The target is a DUF2187 domain-containing protein from Ligilactobacillus, possibly a single domain of it, and the starting design is a 92-residue minibinder that lays its second helix against it. Everything said here about binding, structures and outcomes alike, comes from computation rather than measurement.

Target sequence: MLNNFLGKNVRIIDDDNMEWRGYVRSIETPEDSDDGQWWLDIVNVNKPGFKTGLSISEHEIKEISEII

Starting design: SNMTPLEKFEEVLKILKEIKEILESEEGPFISVAATREINKKFRKILKLLEGNPVGEEIAKKMGGGKVLVKDLAKDIEKAIKLIEEAIKKEQ

Structure prediction before any mutation:
């Protein structure tokens, strides 16, 4: 399901209820990741301190939706 | 949250020191993918702890996020540590 967001602008609510917005530049599958999780790398992040991007795992994502 | 501003600052300082330790254990000049992910997670916790606090915005600007070299991010982390130590002193 998370593969559907590759190359899209998304809104994410994390497990601490913080909101993030950005562009999903790449996705790492459970087969390729060190911890067996999906990982999203998000750029153009809407918060200071994340200029090179946000790295977030599937279990840290509470909600994710495409920004239309 | 039940945490006072001082307790939040103390927790932020602890997290910043954890980031410093991660950077000190890196072998490259570049930050590894694993370290980047762990540091990114810790940055998110710091942002949450300081949500709504003016000190938090200042520290967020210092934390960098845009650095790929270990020594460059380490410098940003040292600056953030000094700022939070000053904030702790003011709360005492």
């Amino acid at each position: 399901m998370l593969n559907n967001f590759l190359g899209k602008n998304v809104r994410i609510i994390d497990d601490d209820n913080m909101e993030w917005r950005g562009y999903v530049r790449s996705i790492e599958t459970p087969e390729d990741s060190d911890d067996g999780q999906w990982w999203l790398d998000i750029v153009n992040v809407n918060k200071p301190g994340f200029k090179t991007g946000l790295s977030i795992s599937e279990h840290e994502i509470k909600e994710i939706s495409e920004i239309i | 949250s039940n945490m006072t501003p001082l307790e939040k600052f103390e927790e932020v300082l602890k997290i910043l020191k954890e980031i410093k330790e991660i950077l000190e254990s890196e072998e490259g000049p570049f930050i590894s993918v694993a370290a980047t992910r762990e540091i990114n997670k810790k940055f998110r916790k710091i942002l949450k702890l300081l949500e709504g606090n003016p000190v938090g915005e200042e520290i967020a600007k210092k934390m960098g996020g845009g650095k790929v070299l270990v020594k460059d991010l380490a410098k940003d982390i040292e600056k953030a540590i000094k700022l939070i130590e000053e904030a702790i002193k003011k709360e005492q």

Along helix 2, the binder's R37 pairs with target E28, while its K41 and R44 pair with target E60. Binder residues N40, F43, R44 and L47 gather around target F50. Each mutant is made from, and compared with, the best design so far, called the reference.

How does K48Y change predicted affinity for the target? The binder's K48, in helix 2, hydrogen-bonds to the backbone of target D16 and rests against target M18.

Result: It probably leaves affinity about the same, and the mutation is not kept. Tyrosine lies against both target residues, so added packing may offset the lost hydrogen bond.

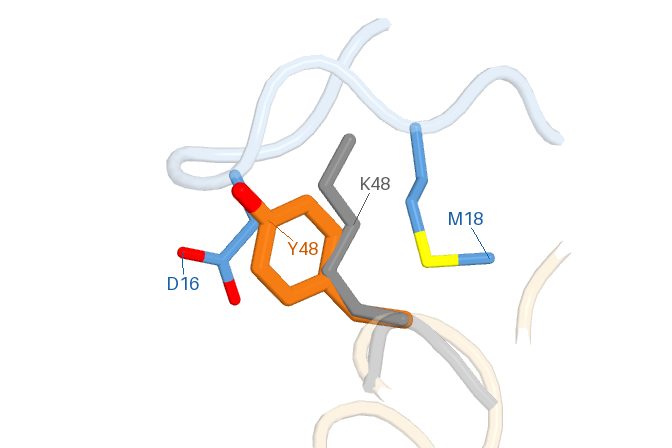
K48Y beside target D16 and M18, with the old side chain gray, the new one orange and target residues blue. The close-ups each come from a single predicted structure, whose polar contacts are dashed; only those that persist from model to model count as bonds in the text.

Does A60V reduce predicted binding? The binder's A60, in helix 3, only grazes target P48 and G49.

Result: No, binding is predicted to hold, and the reference stays. Valine settles against target P48, but this small nonpolar contact apparently adds little.

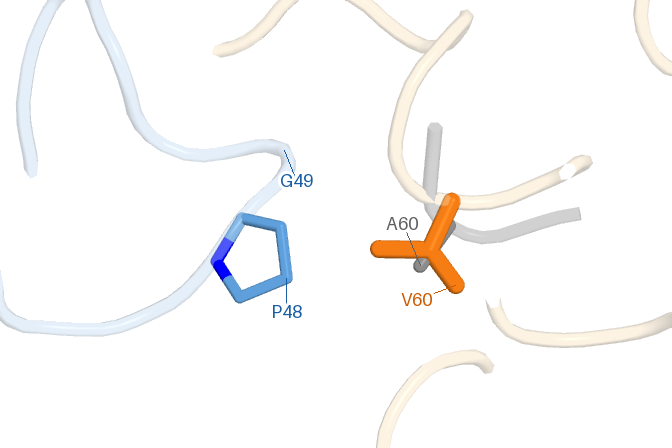
A60V beside target P48 and G49.

How would G64N change the modelled interaction? The binder's G64 sits in a loop, just brushing target G49 and K51.

Result: It likely wouldn't change it, so glycine stays. Asparagine makes the same faint contacts, and its amide finds no steady hydrogen-bond partner on the target.

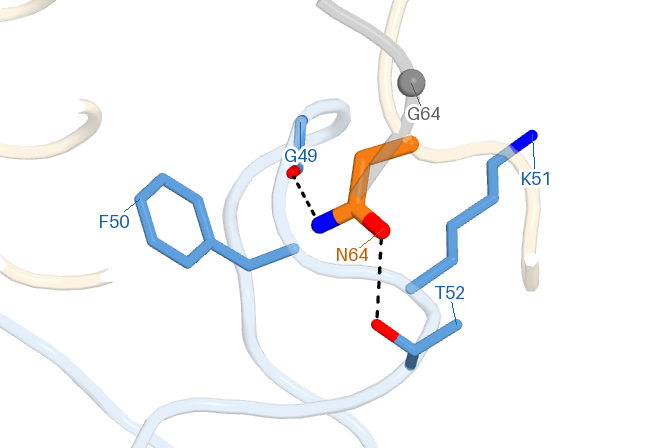
G64N near target G49, F50, K51 and T52.

Would you expect N40Q to damage binding? The binder's N40, in helix 2, lies against target F50 and L54 and hydrogen-bonds to the backbone of target G53 and S55.

Result: It doesn't; predicted binding improves, and this mutant becomes the reference. Glutamine keeps both hydrogen bonds and the contact with target F50. Binder R44 gains a salt bridge to target D14 but loses its bond to the backbone of target S55, and binder K41 parts from target E60. The longer amide may let the helix settle a little differently.

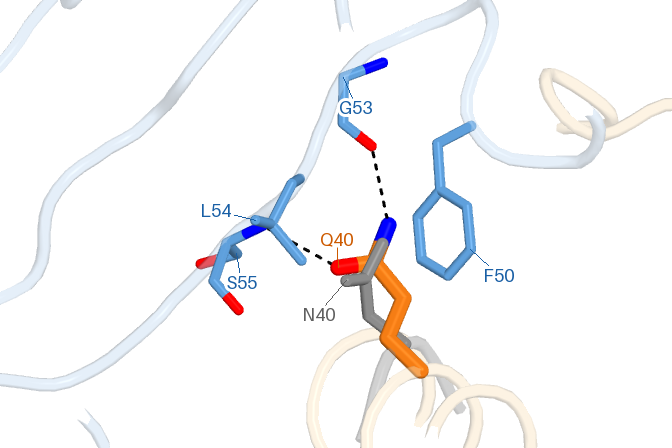
N40Q among target F50, G53, L54 and S55.

Could you say whether R37I is a favourable change for predicted binding? The binder's R37, in helix 2, forms a salt bridge with target E28, leans on target W39 and now hydrogen-bonds to target S55.

Result: No, it is predicted to be very unfavourable, and no reliable bound arrangement emerges. Short, nonpolar isoleucine can supply neither the charge nor the hydrogen bond, which probably explains the loss.

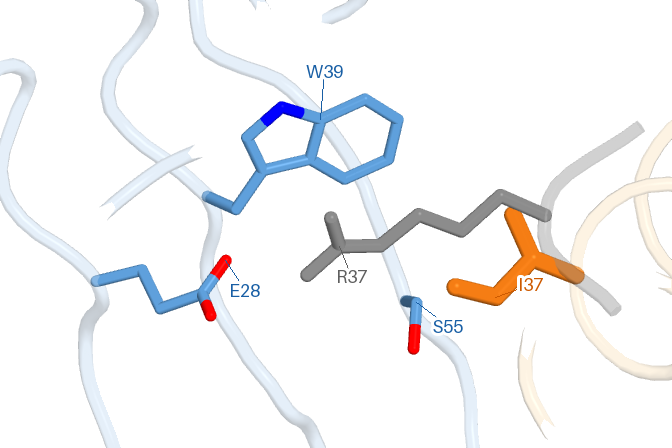
R37I with target E28, W39 and S55.

Does the double mutant F43H with R44K lose or gain predicted affinity? In helix 2, binder F43 contacts target G49 and F50, while binder R44 bridges target D14 and E60 and lies against target W20 and F50.

Result: It loses a great deal in the prediction, and the binder cannot be placed with confidence. Histidine is more polar than phenylalanine, and lysine lacks arginine's broad, flat charged group. Either mutation, or both, could be responsible.

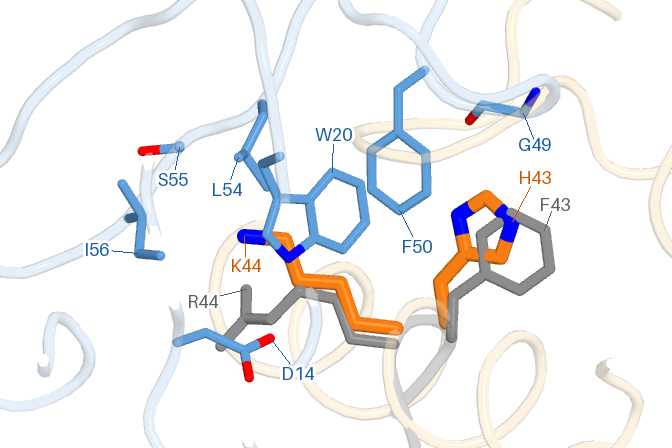
F43H and R44K overlaid on the reference pose, near target D14, W20, G49 and F50.

How does R37Q change predicted affinity? It puts a neutral, polar side chain in place of the arginine that meets target E28, W39 and S55.

Result: It probably lowers it sharply, and the binder's position becomes uncertain. Glutamine can hydrogen-bond but cannot form a salt bridge, which suggests that polarity alone is not enough here.

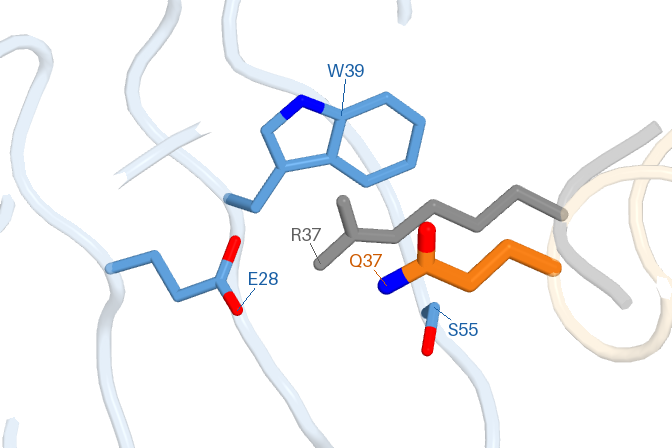
R37Q with target E28, W39 and S55.

Do Q40E and D72E together reduce predicted binding? Binder Q40 touches target F50 and bonds to the backbone of target G53 and S55, whereas binder D72, in helix 4, has no lasting contact with the target.

Result: Yes, they are predicted to reduce it greatly, leaving no dependable model of the complex. Q40E is the likelier cause, since glutamate cannot donate hydrogen bonds to backbone carbonyls and brings negative charge toward an acidic surface. Neither mutation is tested alone, however.

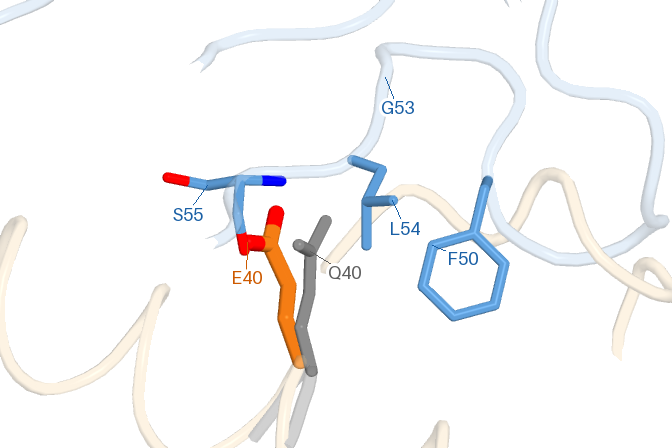
Q40E overlaid on the reference pose, among target F50, G53, L54 and S55.

How would R37S change the modelled interaction? A small hydroxyl side chain replaces the arginine that lies along target W39 and reaches target E28 and S55.

Result: It would weaken it severely, by this prediction, and no convincing bound position remains. Serine presumably lacks both the charge to pair with target E28 and the length to cover target W39.

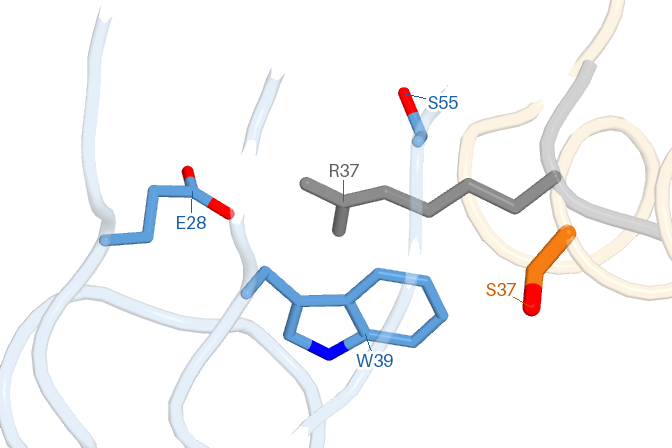
R37S with target E28, W39 and S55.

Would you expect F43V to damage binding? The ring of binder F43 sits against G49 and F50 in a target loop.

Result: It does; predicted binding suffers badly, and the binder has no trustworthy placement. Valine is also hydrophobic, so the size or flat aromatic face of phenylalanine seems to matter.

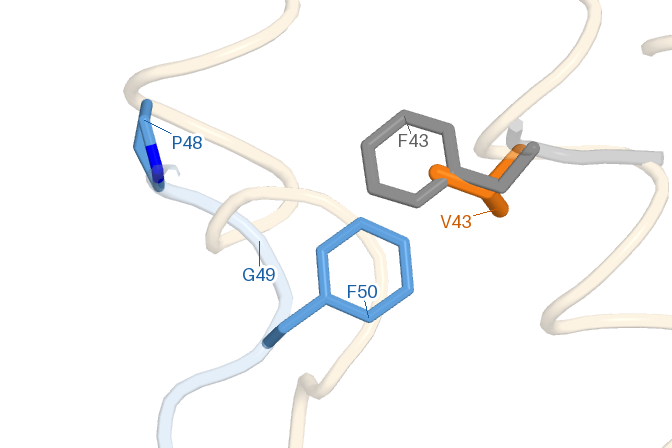
F43V overlaid on the reference pose, beside target P48, G49 and F50.

Could you say whether K48A is a favourable change for predicted binding? Binder K48 still bonds to the backbone of target D16 and touches target M18.

Result: Yes, it is predicted to be favourable, and K48A joins N40Q in the reference. Alanine keeps the contact with target M18, and binder R44 adds a salt bridge to target D15. A small, helix-friendly residue may fit this edge of the site more easily than a long, flexible lysine.

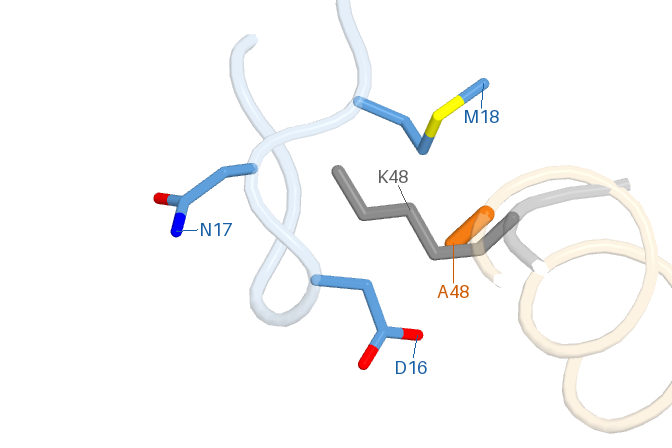
K48A beside target D16, N17 and M18.

Does the double mutant Q40S with R44K lose or gain predicted affinity? Binder Q40 contacts target F50, G53, L54 and S55. Binder R44 pairs with target D14, D15 and E60 and rests on target W20, F50 and I56.

Result: It is predicted to lose heavily, with no clear bound position. Serine may be too short to reach the target backbone, and lysine may span the acids poorly. Both mutants containing R44K fare badly, but neither isolates it.

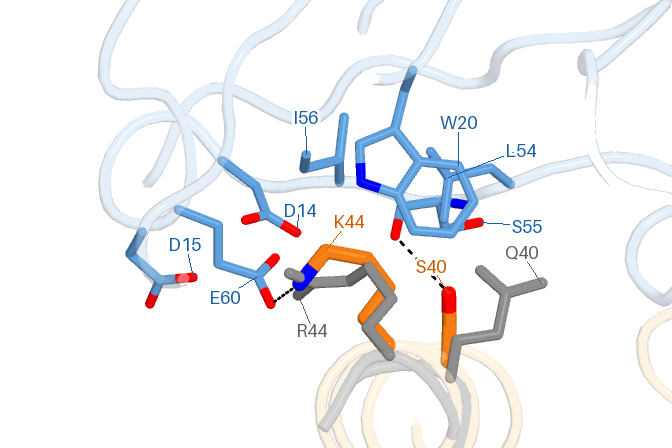
Q40S and R44K near target D14, D15, W20, S55 and E60.

How does R37Y change predicted affinity? A large aromatic side chain takes over from the arginine touching target E28, W39 and S55.

Result: It probably lowers it by a wide margin. Tyrosine rests against target S55 without engaging target E28 or W39. Binder F43 also loses target G49, and binder R44 loses target D15. As with the other replacements here, the missing positive charge is a plausible cause.

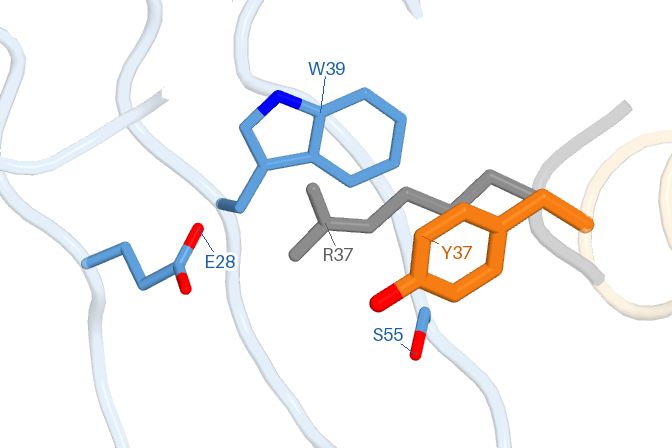
R37Y with target E28, W39 and S55.

Does A48Y reduce predicted binding? The methyl group of binder A48 touches target M18.

Result: Yes, predicted binding falls steeply. Tyrosine again lies against target D16 and M18, while binder R44 loses its bridge to target D15. Tyrosine matches lysine in the starting design, and alanine outperforms each in later ones, suggesting that this position prefers a small residue.

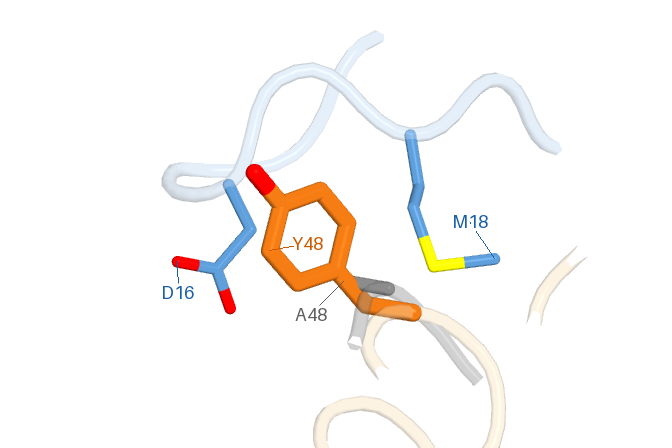
A48Y beside target D16 and M18.

How would K45L change the modelled interaction? The binder's K45, in helix 2, forms a salt bridge with target D16.

Result: It would be expected to weaken it greatly. Leucine hardly reaches target D16 and cannot pair with its charge. Binder K41 picks up a salt bridge to target D15, which apparently does not compensate.

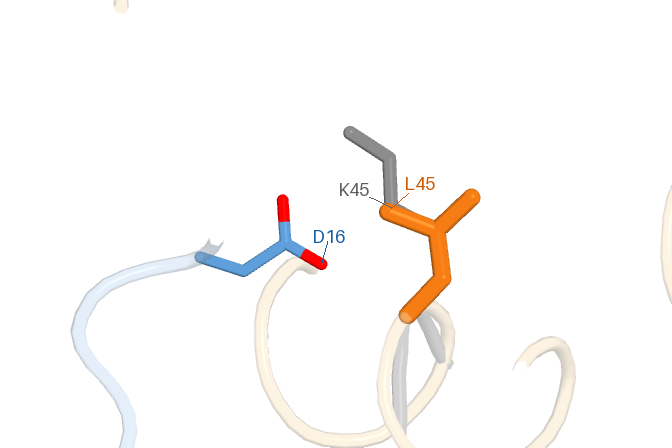
K45L beside target D16.

Would you expect R44N to damage binding? Binder R44 forms salt bridges with target D14, D15 and E60 and lies against target W20, F50 and I56.

Result: It does; predicted binding suffers severely, and the complex can no longer be modelled reliably. Short, neutral asparagine probably gives up both the charge pairing and much of the packing.

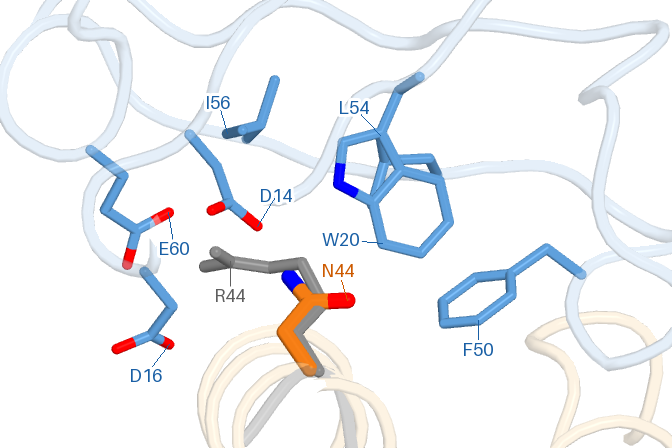
R44N overlaid on the reference pose, near target D14, W20, F50, I56 and E60.

Could you say whether M63V and G64D together are favourable for predicted binding? Both lie in a binder loop, where M63 makes no consistent target contact and G64 skims target G49 and K51.

Result: Yes, the pair is predicted to be favourable, and both enter the reference. Aspartate nestles against target K51 and T52, hydrogen-bonding to both backbones and to the threonine side chain, while valine only grazes target G49. Binder A60 now touches target P48 and shares a backbone hydrogen bond with target G49, although binder R37 and Q40 lose their bonds to target S55 and G53, respectively. The contacts point to aspartate anchoring the two loops, but valine may contribute.

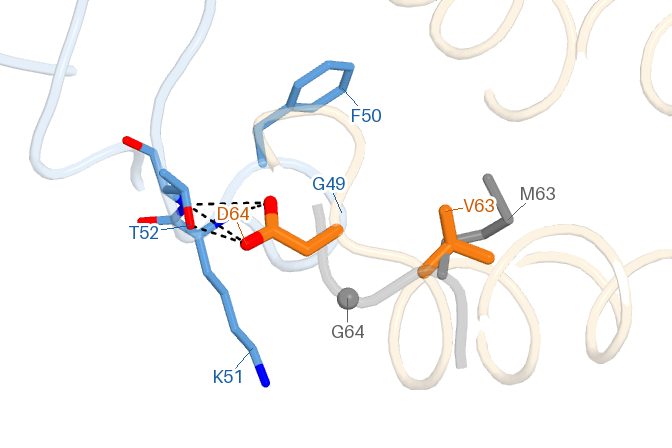
M63V and G64D near target G49, F50, K51 and T52.

Does the D64T mutant lose or gain predicted affinity? Binder D64 holds target K51 and T52 through packing and hydrogen bonds.

Result: It is predicted to lose a great deal. Threonine keeps no stable target contact, binder F43 parts from target G49, and binder A60 loses its hydrogen bond there, although binder R37 and Q40 recover theirs. With V63 unchanged, this supports a role for aspartate, whose carboxylate is a good hydrogen-bond acceptor.

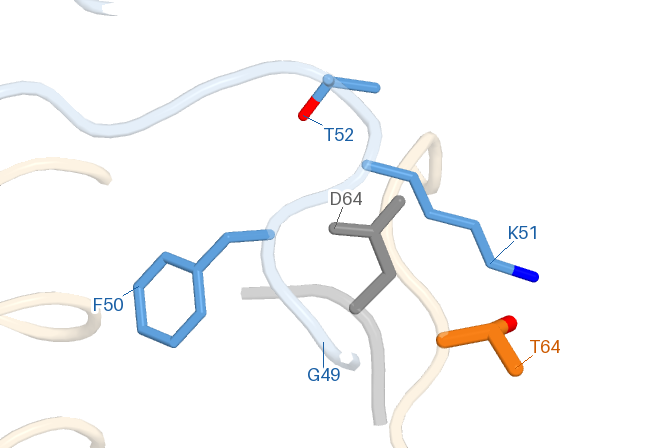
D64T near target G49, F50, K51 and T52.

The best design overall carries N40Q, K48A, M63V and G64D. It is predicted to bind far better than the starting design, and its interface is modelled with confidence.

Final design: SNMTPLEKFEEVLKILKEIKEILESEEGPFISVAATREIQKKFRKILALLEGNPVGEEIAKKVDGGKVLVKDLAKDIEKAIKLIEEAIKKEQ

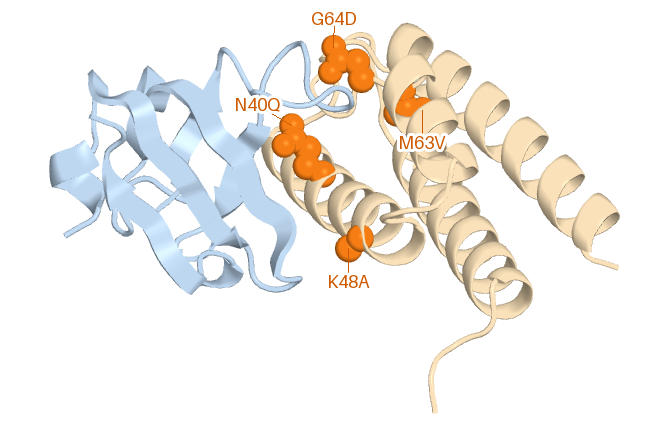
The whole final complex, with the target pale blue, the binder pale orange and the side chains that differ from the start as orange spheres.

The predictions favour a binder whose helix 2 brings positive charge to the target's acids while packing around target F50. They call for arginine at binder position 37, against target E28 and W39, and at 44, bridging target D14 and E60 beside target W20, F50 and I56. They also favour glutamine at 40 to bond with the target backbone, phenylalanine at 43 against target G49 and F50, and lysine at 45 for target D16. At the edges, they prefer a small alanine at 48 beside target M18 and an aspartate at 64, tested only alongside V63, to bond with target K51 and T52.

The changes to avoid, by these predictions, are neutral replacements at binder positions 37, 44 and 45, a small aliphatic side chain at 43, a bulky one at 48, and threonine at 64. Glutamate or serine at 40, histidine at 43 and lysine at 44 are also suspect, though each appears only in double mutants.